Q: The target is the Ring-h2 finger protein atl54 from Quercus suber.

Target sequence: MKNQPELEEHNAELPHNHDHQPHAPMPELPQREFHAGEATTDCPVCLEELVEGESLVELPTCLHAFHPACIETWLTRNHASCPVCRLHIELQVDNVV

Starting antibody Fv: VH: EVQLVQSGAEVKKPGASVKVSCKASGYTFNEYITYWVRQAPGQGLEWIGEIPPKEGYRNFNEKFKSRATLTVDTSTSTAYLELSSLRSEDTAVYYCARDSLEYYWGQGTLVTVSS VL: DIQMTQSPSSLSASVGDRVTITCKASQNVFIFLAWFQQKPGKAPKGLIYSGTSLQSGVPSRFSGSGSGTDFTLTISSLQPEDFATYYCQQTFSTPWTFGQGTKVEIK

Folding the sequences together gives this model.
């Protein structure tokens, strides 16, 4: 949920630091459905039970899965890392296919 | 045996800059973000910012954004914090840490800023 | 920024006492809360990650509980080596903020 962004920059490149942006560009992450019997039964971010047929986002390298809204909130408020394992998530669109 | 080993103590005058190094070992440096925290004498802990192991977006506490530079050298698995325009209130122990579930911190680097 | 408030700021206790320290976040941080121990002149040492998970090598007398905005660190039977300052830190939203610390002193 976004109330009011404190977003600022969009175009300038800083000579020393990469600009602190309110959020990095987010690639479209693939979604799939949750099916009963999967090893994960709760979203690791909100701790709410996963329901048969609802959408999940899987992160590309570690394959940890989350409610779409939960991982979106995480990535917009945190750096590019997995909430479960903290591995760095490369926010390039390489190998999205 | 994750280790983060930092450079030695520094004494600086107001207006100068300091560069602290943090050499990582015992893990794949390119898989984790490194962040920096400082602690002024007798005070609590203050997060400065973070840097991904490769080129990418750095995040800073706004308090430090204009004066702090974070860099990495992946060939030596080393992260660096440079803080410019030093003031007496920048006197603190500066720590690097790995962003991970289990927390691993460097031993700290005392930076003293005195006139 | 998310503010982290610890209670109490300090306490005096005896070896063997049960000690409870609380940490309250100004916004929901879900489970993304860590606890650290720091002794004078030393780097912080991780105790608890993800609200409740005990870090490797930490004695089982330490435990964490809570989620969302209210978190608790408990030491079930205080030992001489546990006299230190304890910090919570949220790791949900940058800047990552710490509580002001709780100093545990020998009575």
């Amino acid at each position: 949920m976004k109330n009011q962004p404190e977003l600022e920059e969009h175009n300038a490149e800083l000579p020393h630091n990469h600009d602190h942006q309110p959020h990095a560009p987010m690639p479209e992450l693939p979604q799939r459905e949750f099916h009963a019997g999967e090893a994960t039964t709760d979203c690791p971010v909100c701790l709410e039970e996963l329901v048969e047929g609802e959408s999940l986002v899987e992160l590309p390298t570690c394959l940890h899965a989350f409610h779409p809204a939960c991982i979106e909130t995480w990535l917009t408020r945190n750096h590019a890392s997995c909430p479960v394992c903290r591995l760095h998530i490369e926010l390039q669109v390489d190998n999205v296919v | 045996e994750v280790q983060l080993v930092q450079s030695g103590a520094e004494v600086k005058k107001p207006g100068a800059s300091v560069k602290v190094s943090c050499k990582a070992s015992g893990y794949t440096f390119n898989e984790y973000i490194t962040y920096w925290v400082r602690q002024a004498p007798g005070q609590g802990l203050e997060w400065i910012g973070e840097i991904p192991p490769k080129e990418g977006y750095r995040n800073f506490n706004e308090k430090f954004k204009s004066r702090a530079t974070l860099t990495v050298d992946t060939s030596t698995s080393t992260a660096y914090l440079e803080l410019s325009s030093l003031r007496s209130e920048d006197t603190a122990v500066y720590y690097c840490a790995r962003d991970s579930l289990e927390y691993y911190w460097g031993q700290g680097t005392l930076v003293t800023v005195s006139s | 920024d998310i503010q982290m408030t610890q209670s109490p700021s300090s306490l005096s206790a005896s070896v063997g006492d049960r000690v409870t320290i609380t940490c309250k976040a100004s916004q929901n941080v879900f489970i993304f809360l860590a606890w650290f121990q720091q002794k004078p002149g030393k780097a912080p040492k991780g105790l608890i990650y993800s609200g409740t998970s005990l870090q490797s090598g930490v004695p089982s007398r330490f435990s964490g509980s809570g989620s969302g905005t209210d978190f608790t660190l408990t030491i079930s039977s205080l030992q001489p080596e546990d006299f230190a300052t304890y910090y919570c830190q949220q790791t949900f939203s940058t800047p990552w903020t710490f509580g002001q610390g709780t100093k545990v002193e020998i009575k």

A: Every structure and effect here is a model's prediction, plausible but not checked by measurement.

Q: Numbering runs sequentially along each chain, with H: for heavy, L: for light and no prefix for the target. Take E to M at position H:31, S to N at H:100 and I to Q at L:31. The old residues touch L87 and the H88 backbone, graze R86, and contact L47, respectively. What happens?

A: Predicted binding is unchanged, so the start remains the working design. H:M31 keeps both contacts, probably because a backbone hydrogen bond needs no particular side chain. H:N100 stays peripheral, and L:Q31 adds a bond to the P44 backbone.

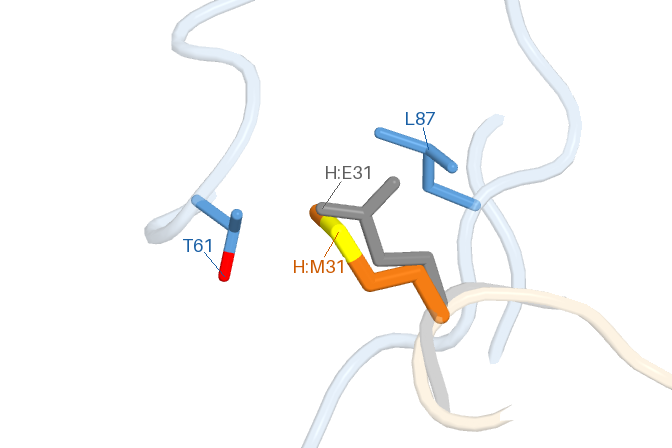
E to M at H:31 near T61 and L87, with the old binder laid onto the new pose; old side chains are gray, new ones orange and target residues blue. Here and below, any dashes link polar atoms that lie close in one sampled model; only those that persist from model to model count as bonds in the text.

Q: What about I to R at position H:33, which lies against H79 and H88?

A: Computed binding holds level, and the replacement is dropped. Arginine bonds to the A80 backbone but leaves the histidines and sits near the like-charged R86. Gain and cost may cancel.

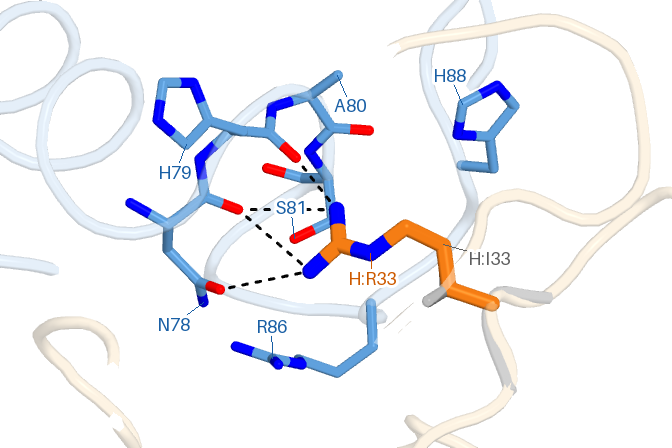
I to R at H:33, with H79, A80, R86 and H88.

Q: And I to E at H:33, with L to I at H:101, whose leucine covers V84, C85 and R86?

A: Predicted binding is again unchanged, and neither is kept. H:E33 hydrogen-bonds to H88, while H:I101 retains only C85. The pose shifts and H:Y32 meets R86, perhaps offsetting the lost packing.

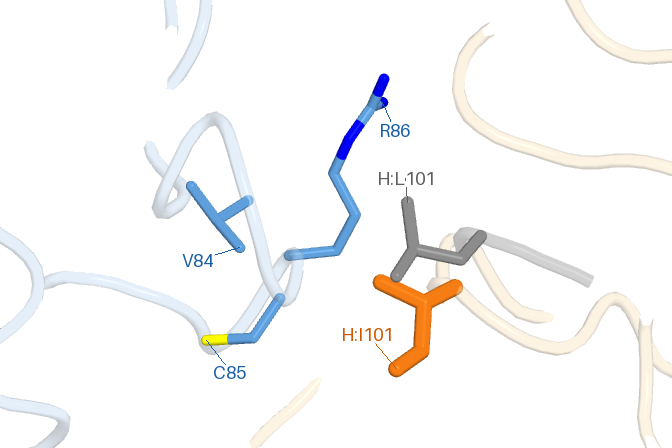
L to I at H:101, with V84, C85 and R86.

Q: H:Y32 rests on L87. What does Y to R do there?

A: It leaves computed binding about where it was and is not retained. Arginine still meets L87 and bonds to the backbone of C85 and R86 in a shifted pose. The aromatic ring appears dispensable.

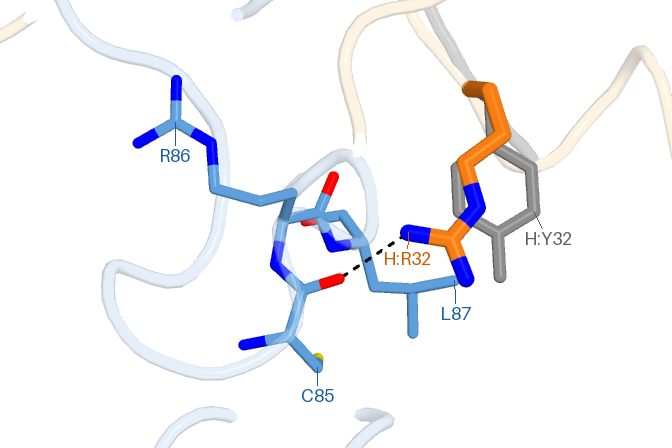
Y to R at H:32, with C85, R86 and L87.

Q: Next come Y to F at H:57, N to S at H:59 and F to P at L:92. H:Y57 touches Q21 and A24, and H:N59 brushes H79. L:F92 lies on W74 and R77, its backbone bonded to N78.

A: Predicted binding is reduced, so all are discarded. The model cannot place this variant reliably. Proline removes an aromatic face and constrains a bonded backbone, making it a plausible but unproven cause.

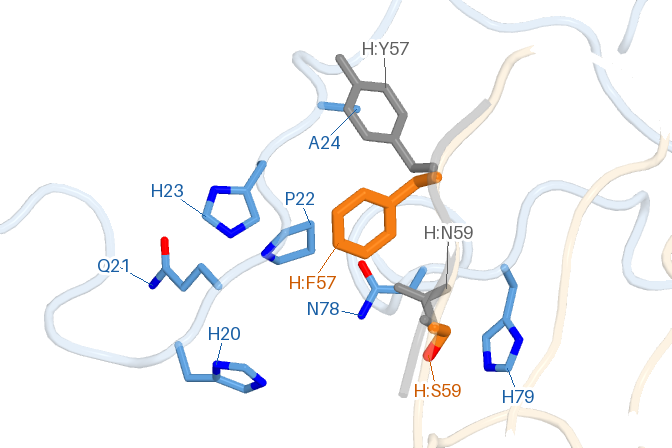
Y to F at H:57 and N to S at H:59, with Q21, A24 and H79.

Q: L:F32 nestles among V45, W74 and P83. How does F to V fare?

A: Computed binding goes down, and phenylalanine stays. The pose is too uncertain to read, but valine is probably too small to fill this hydrophobic patch.

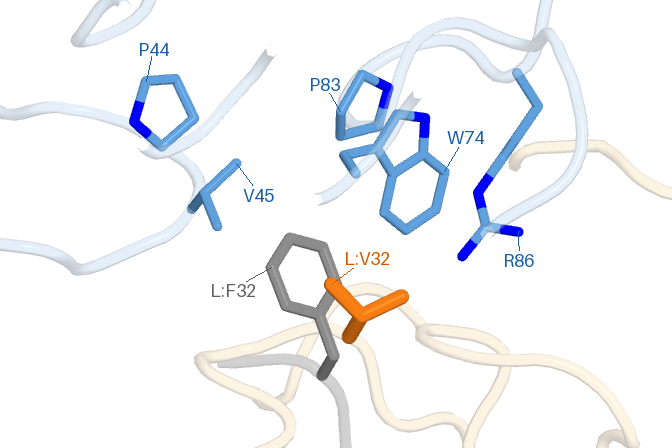
F to V at L:32, with V45, W74 and P83.

Q: Suppose it is F to L at L:32, plus I to P at L:31, beside L47, and I to V at H:33, against the histidines?

A: Predicted binding is greatly reduced, and the working design stands. No dependable pose emerges. Losing the L:32 ring may contribute, though the proline and the shorter H:33 could too.

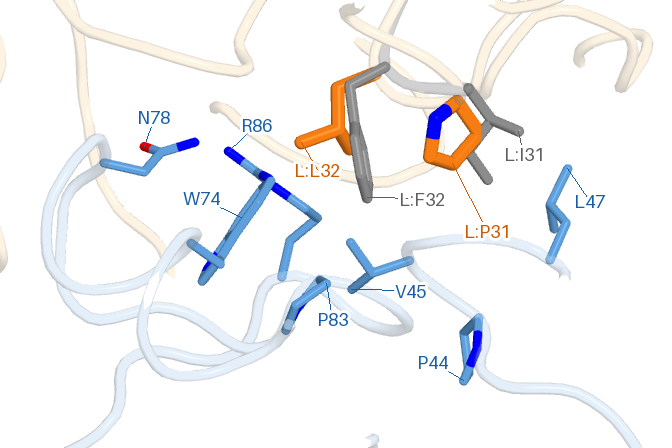
F to L at L:32 and I to P at L:31, laid onto the earlier pose, with V45, L47, W74 and P83.

Q: What of Y to V at H:32 and Y to G at H:57, whose tyrosines touch L87 and the Q21/A24 region, respectively?

A: Predicted binding is improved, and this becomes the working design. H:V32 only skims H88, and H:G57 has no lasting contact. In the shifted pose, L:W96 gains packing and a hydrogen bond with N78, while H:L101 leaves V84. Removing bulk may let the antibody settle better, but neither replacement can be credited alone.

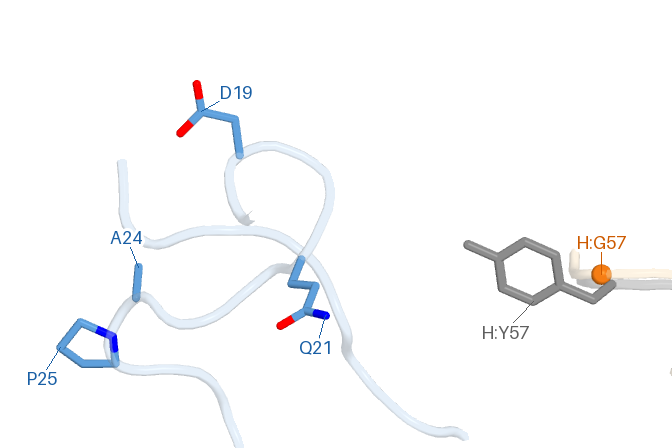
Y to G at H:57, with D19, Q21, A24 and P25.

Q: L:F30 covers V45 and C46. What follows from F to L?

A: Computed binding goes down sharply, so it is rejected. Leucine hardly reaches V45, the pose moves, and H:D99 loses H79 while H:L101 loses R86. The broad ring seems to steady the whole interface.

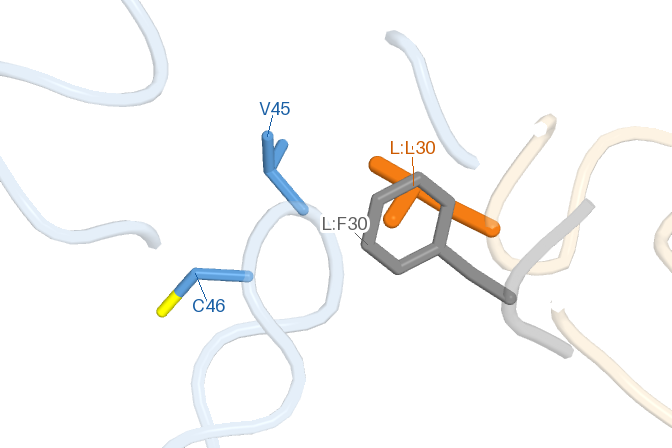
F to L at L:30, with V45 and C46.

Q: Consider P to T at H:53, S to K at H:100 and S to D at L:93. The originals contact H88, R86 (faintly) and R77, respectively.

A: This set reduces predicted binding and is left behind. L:D93 forms a salt bridge with R77, but H:T53 lets go of H88, and H:K100 remains marginal. As the pose shifts, H:I33 and H:E50 lose H79, which may outweigh the new charge pair.

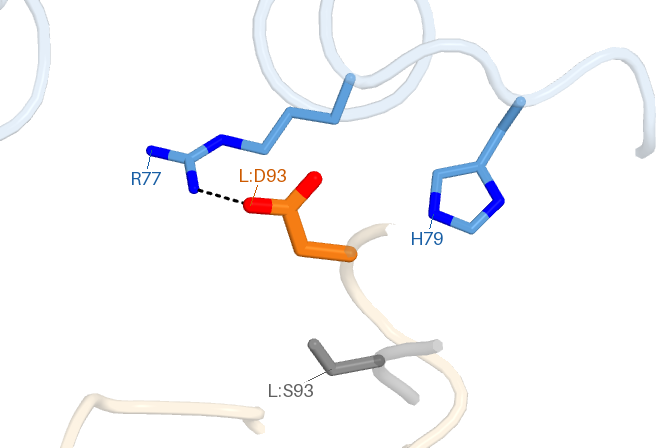
S to D at L:93, with R77 and H79.

Q: And at the same serines, near R86 and R77, S to T at H:100 with S to E at L:93?

A: Computed binding falls steeply, and both serines stay. L:E93 pairs with R77, and H:T100 makes little contact. Again H:I33 and H:E50 lose their hold on H79, and H:E31 also leaves L87. An acid at L:93 may disturb the neighboring contacts, though H:100 changes in both variants too.

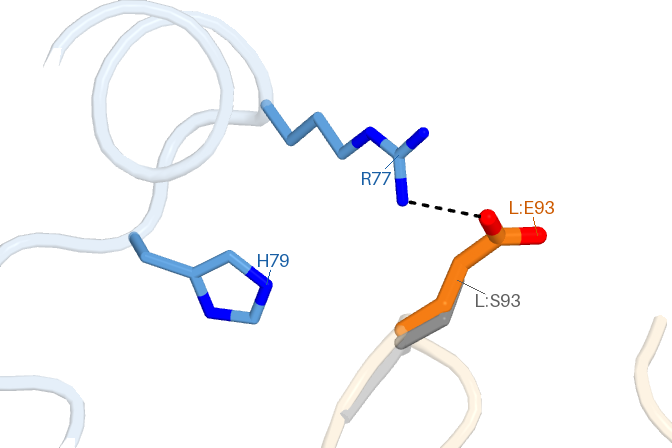
S to E at L:93, with R77 and H79, the old binder laid onto the new pose.

Q: What does I to Y do at H:33, where isoleucine touches H79 and H88?

A: Computed binding goes up, and tyrosine joins the working design. It keeps both histidines and bonds to the A80 backbone, while the shifted pose lets L:S93 bond to the R77 backbone. A ring tipped with a hydroxyl apparently supplies packing and polar contact together, whereas arginine and glutamate traded one for the other.

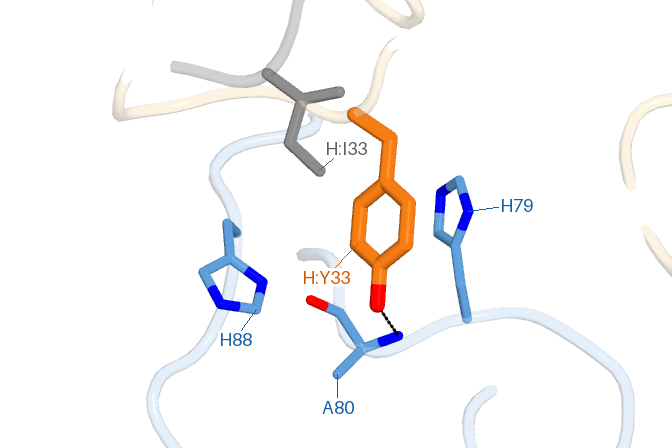
I to Y at H:33, with H79, A80 and H88.

Q: Now take P to E at H:53, R to T at H:58 and L to P at H:101. These positions touch H88, graze Q4, and lie on C85 and R86, respectively.

A: Predicted binding is improved, and all three carry forward. H:E53 and H:T58 make no persistent contact, while H:P101 keeps C85 and R86. The pose adjusts, pressing H:D99 against R86 and L:F92 against T73, but breaking the bonds from H:D99 to H79 and L:S93 to the R77 backbone. Proline may stiffen its loop usefully, though its effect is not isolated.

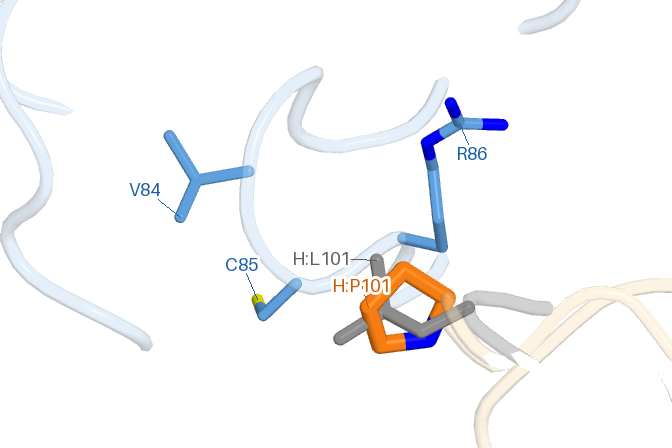
L to P at H:101, with V84, C85 and R86.

Q: In this background, how does F to V fare at L:32, still among V45, W74 and P83?

A: There is a large drop in predicted binding, so phenylalanine remains. Valine reaches only W74. The pose slips, separating H:E31 from L87, L:Q27 from R77 and L:F92 from T73. The ring probably anchors the antibody by spanning the patch.

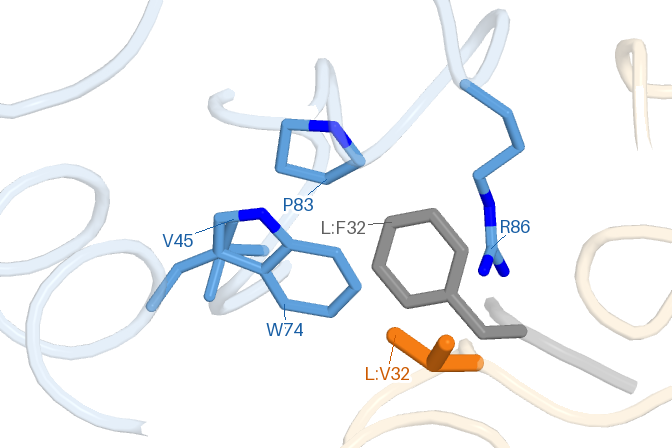
F to V at L:32, with V45, W74, P83 and R86.

Q: L:F92 meets T73, W74 and R77, with its backbone bond to N78. What about F to W?

A: Computed binding is unchanged, and it is not adopted. Tryptophan preserves those contacts and adds V45. Phenylalanine may already provide the useful coverage.

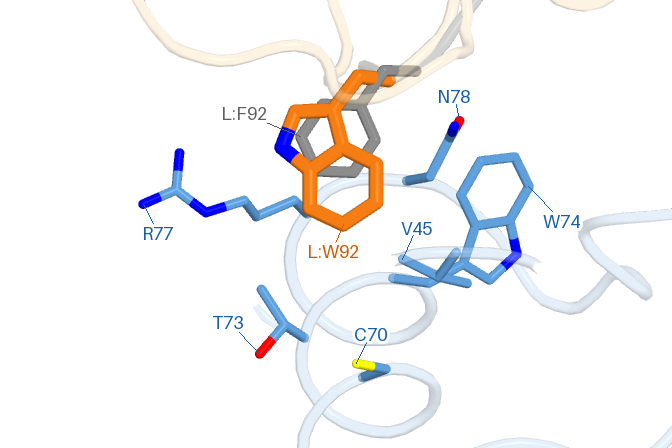
F to W at L:92, with V45, T73, W74, R77 and N78.

Q: What about N to T at H:30, which has no regular contact, and T to L at L:94, bonded backbone to backbone with R77?

A: The pair makes no clear difference to predicted binding and is set aside. H:T30 stays clear of the target. L:L94 adds packing with N78 and H79 and keeps the backbone bond, which may be what matters here.

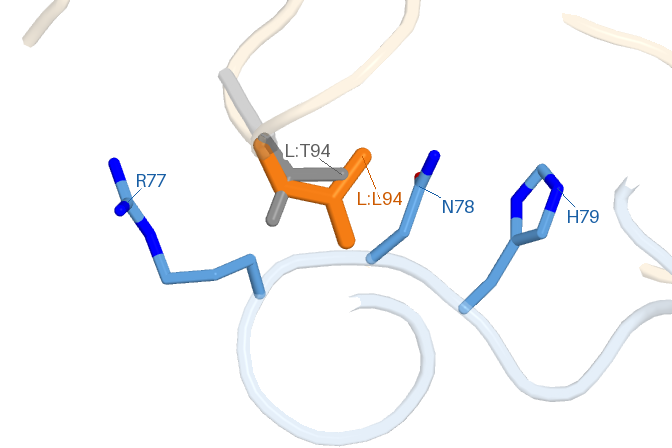
T to L at L:94, with R77, N78 and H79.

Q: Does combining F to W at L:92 with T to L at L:94, both along R77, change anything?

A: Predicted binding stays level, as does the working design's sequence. L:W92 reaches V45, L:L94 touches N78, and L:S50 bonds to R86. The contacts do not explain why nothing is gained.

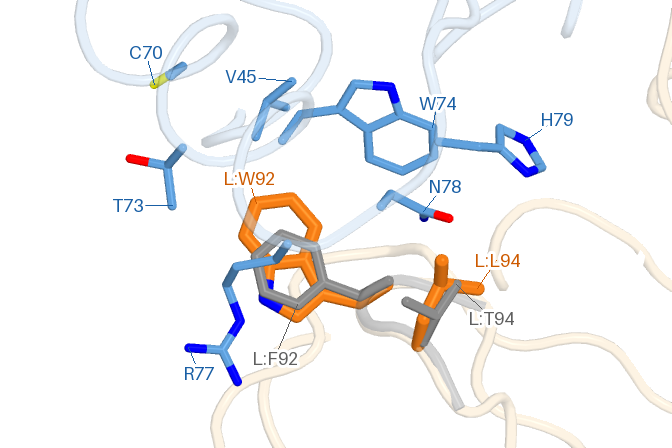
F to W at L:92 and T to L at L:94, with V45, W74, R77 and N78.

Q: Take E to N at H:31 and V to D at H:32. Both now rest on L87, and H:E31 bonds to the H88 backbone.

A: Computed binding goes down heavily, and neither is kept. H:N31 preserves its contacts and adds packing with H88, but H:D32 only grazes C85, R86 and L87. A short acid probably suits the leucine surface poorly, unlike arginine with its long hydrocarbon stem, although the replacements are not separated.

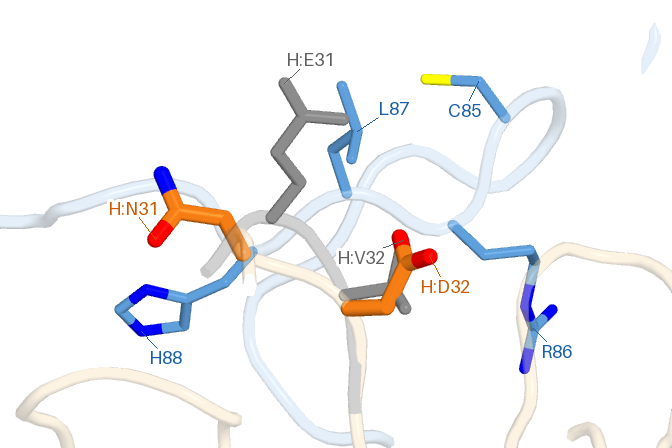
E to N at H:31 and V to D at H:32, with C85, R86, L87 and H88.

Q: Which design is best overall?

A: The working design carrying H:V32, H:Y33, H:E53, H:G57, H:T58 and H:P101, with the original light chain. Its predicted binding is greatly improved over the start, and its interface is modelled with confidence.

Final sequence: VH: EVQLVQSGAEVKKPGASVKVSCKASGYTFNEVYTYWVRQAPGQGLEWIGEIPEKEGGTNFNEKFKSRATLTVDTSTSTAYLELSSLRSEDTAVYYCARDSPEYYWGQGTLVTVSS VL: DIQMTQSPSSLSASVGDRVTITCKASQNVFIFLAWFQQKPGKAPKGLIYSGTSLQSGVPSRFSGSGSGTDFTLTISSLQPEDFATYYCQQTFSTPWTFGQGTKVEIK

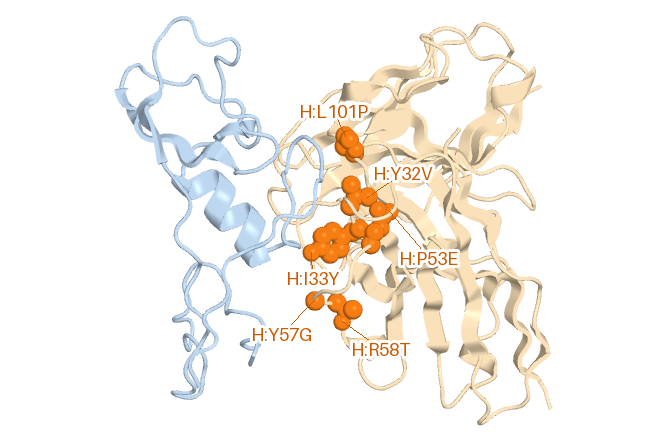
The whole final complex, with the target pale blue, the binder pale orange and side chains that differ from the start as orange spheres.

Q: What does this target want from a binder?

A: The predictions favor aromatic rings on its hydrophobic face: L:F30 over V45 and C46, L:F32 among V45, W74 and P83, and phenylalanine or tryptophan at L:92 along T73, W74 and R77. They also favor tyrosine at H:33, contacting H79 and H88 while bonding to the A80 backbone.

Around these, the best model holds H79 with H:E50, N78 with L:W96, and R86 with the acidic H:D99, beside H:P101. Backbone bonds at H:31, L:92 and L:94 survive some side-chain changes. Valine at H:32 and glycine at H:57 are favored as a pair, and contact with Q21 and A24 appears unnecessary.

The predictions argue most clearly against smaller aliphatic residues at L:30 and L:32. More tentatively, since these came with other replacements, they disfavor acids at L:93, aspartate at H:32 and proline at L:31 or L:92. An added salt bridge or extra packing does not by itself improve predicted binding, especially when the hold on H79 is lost.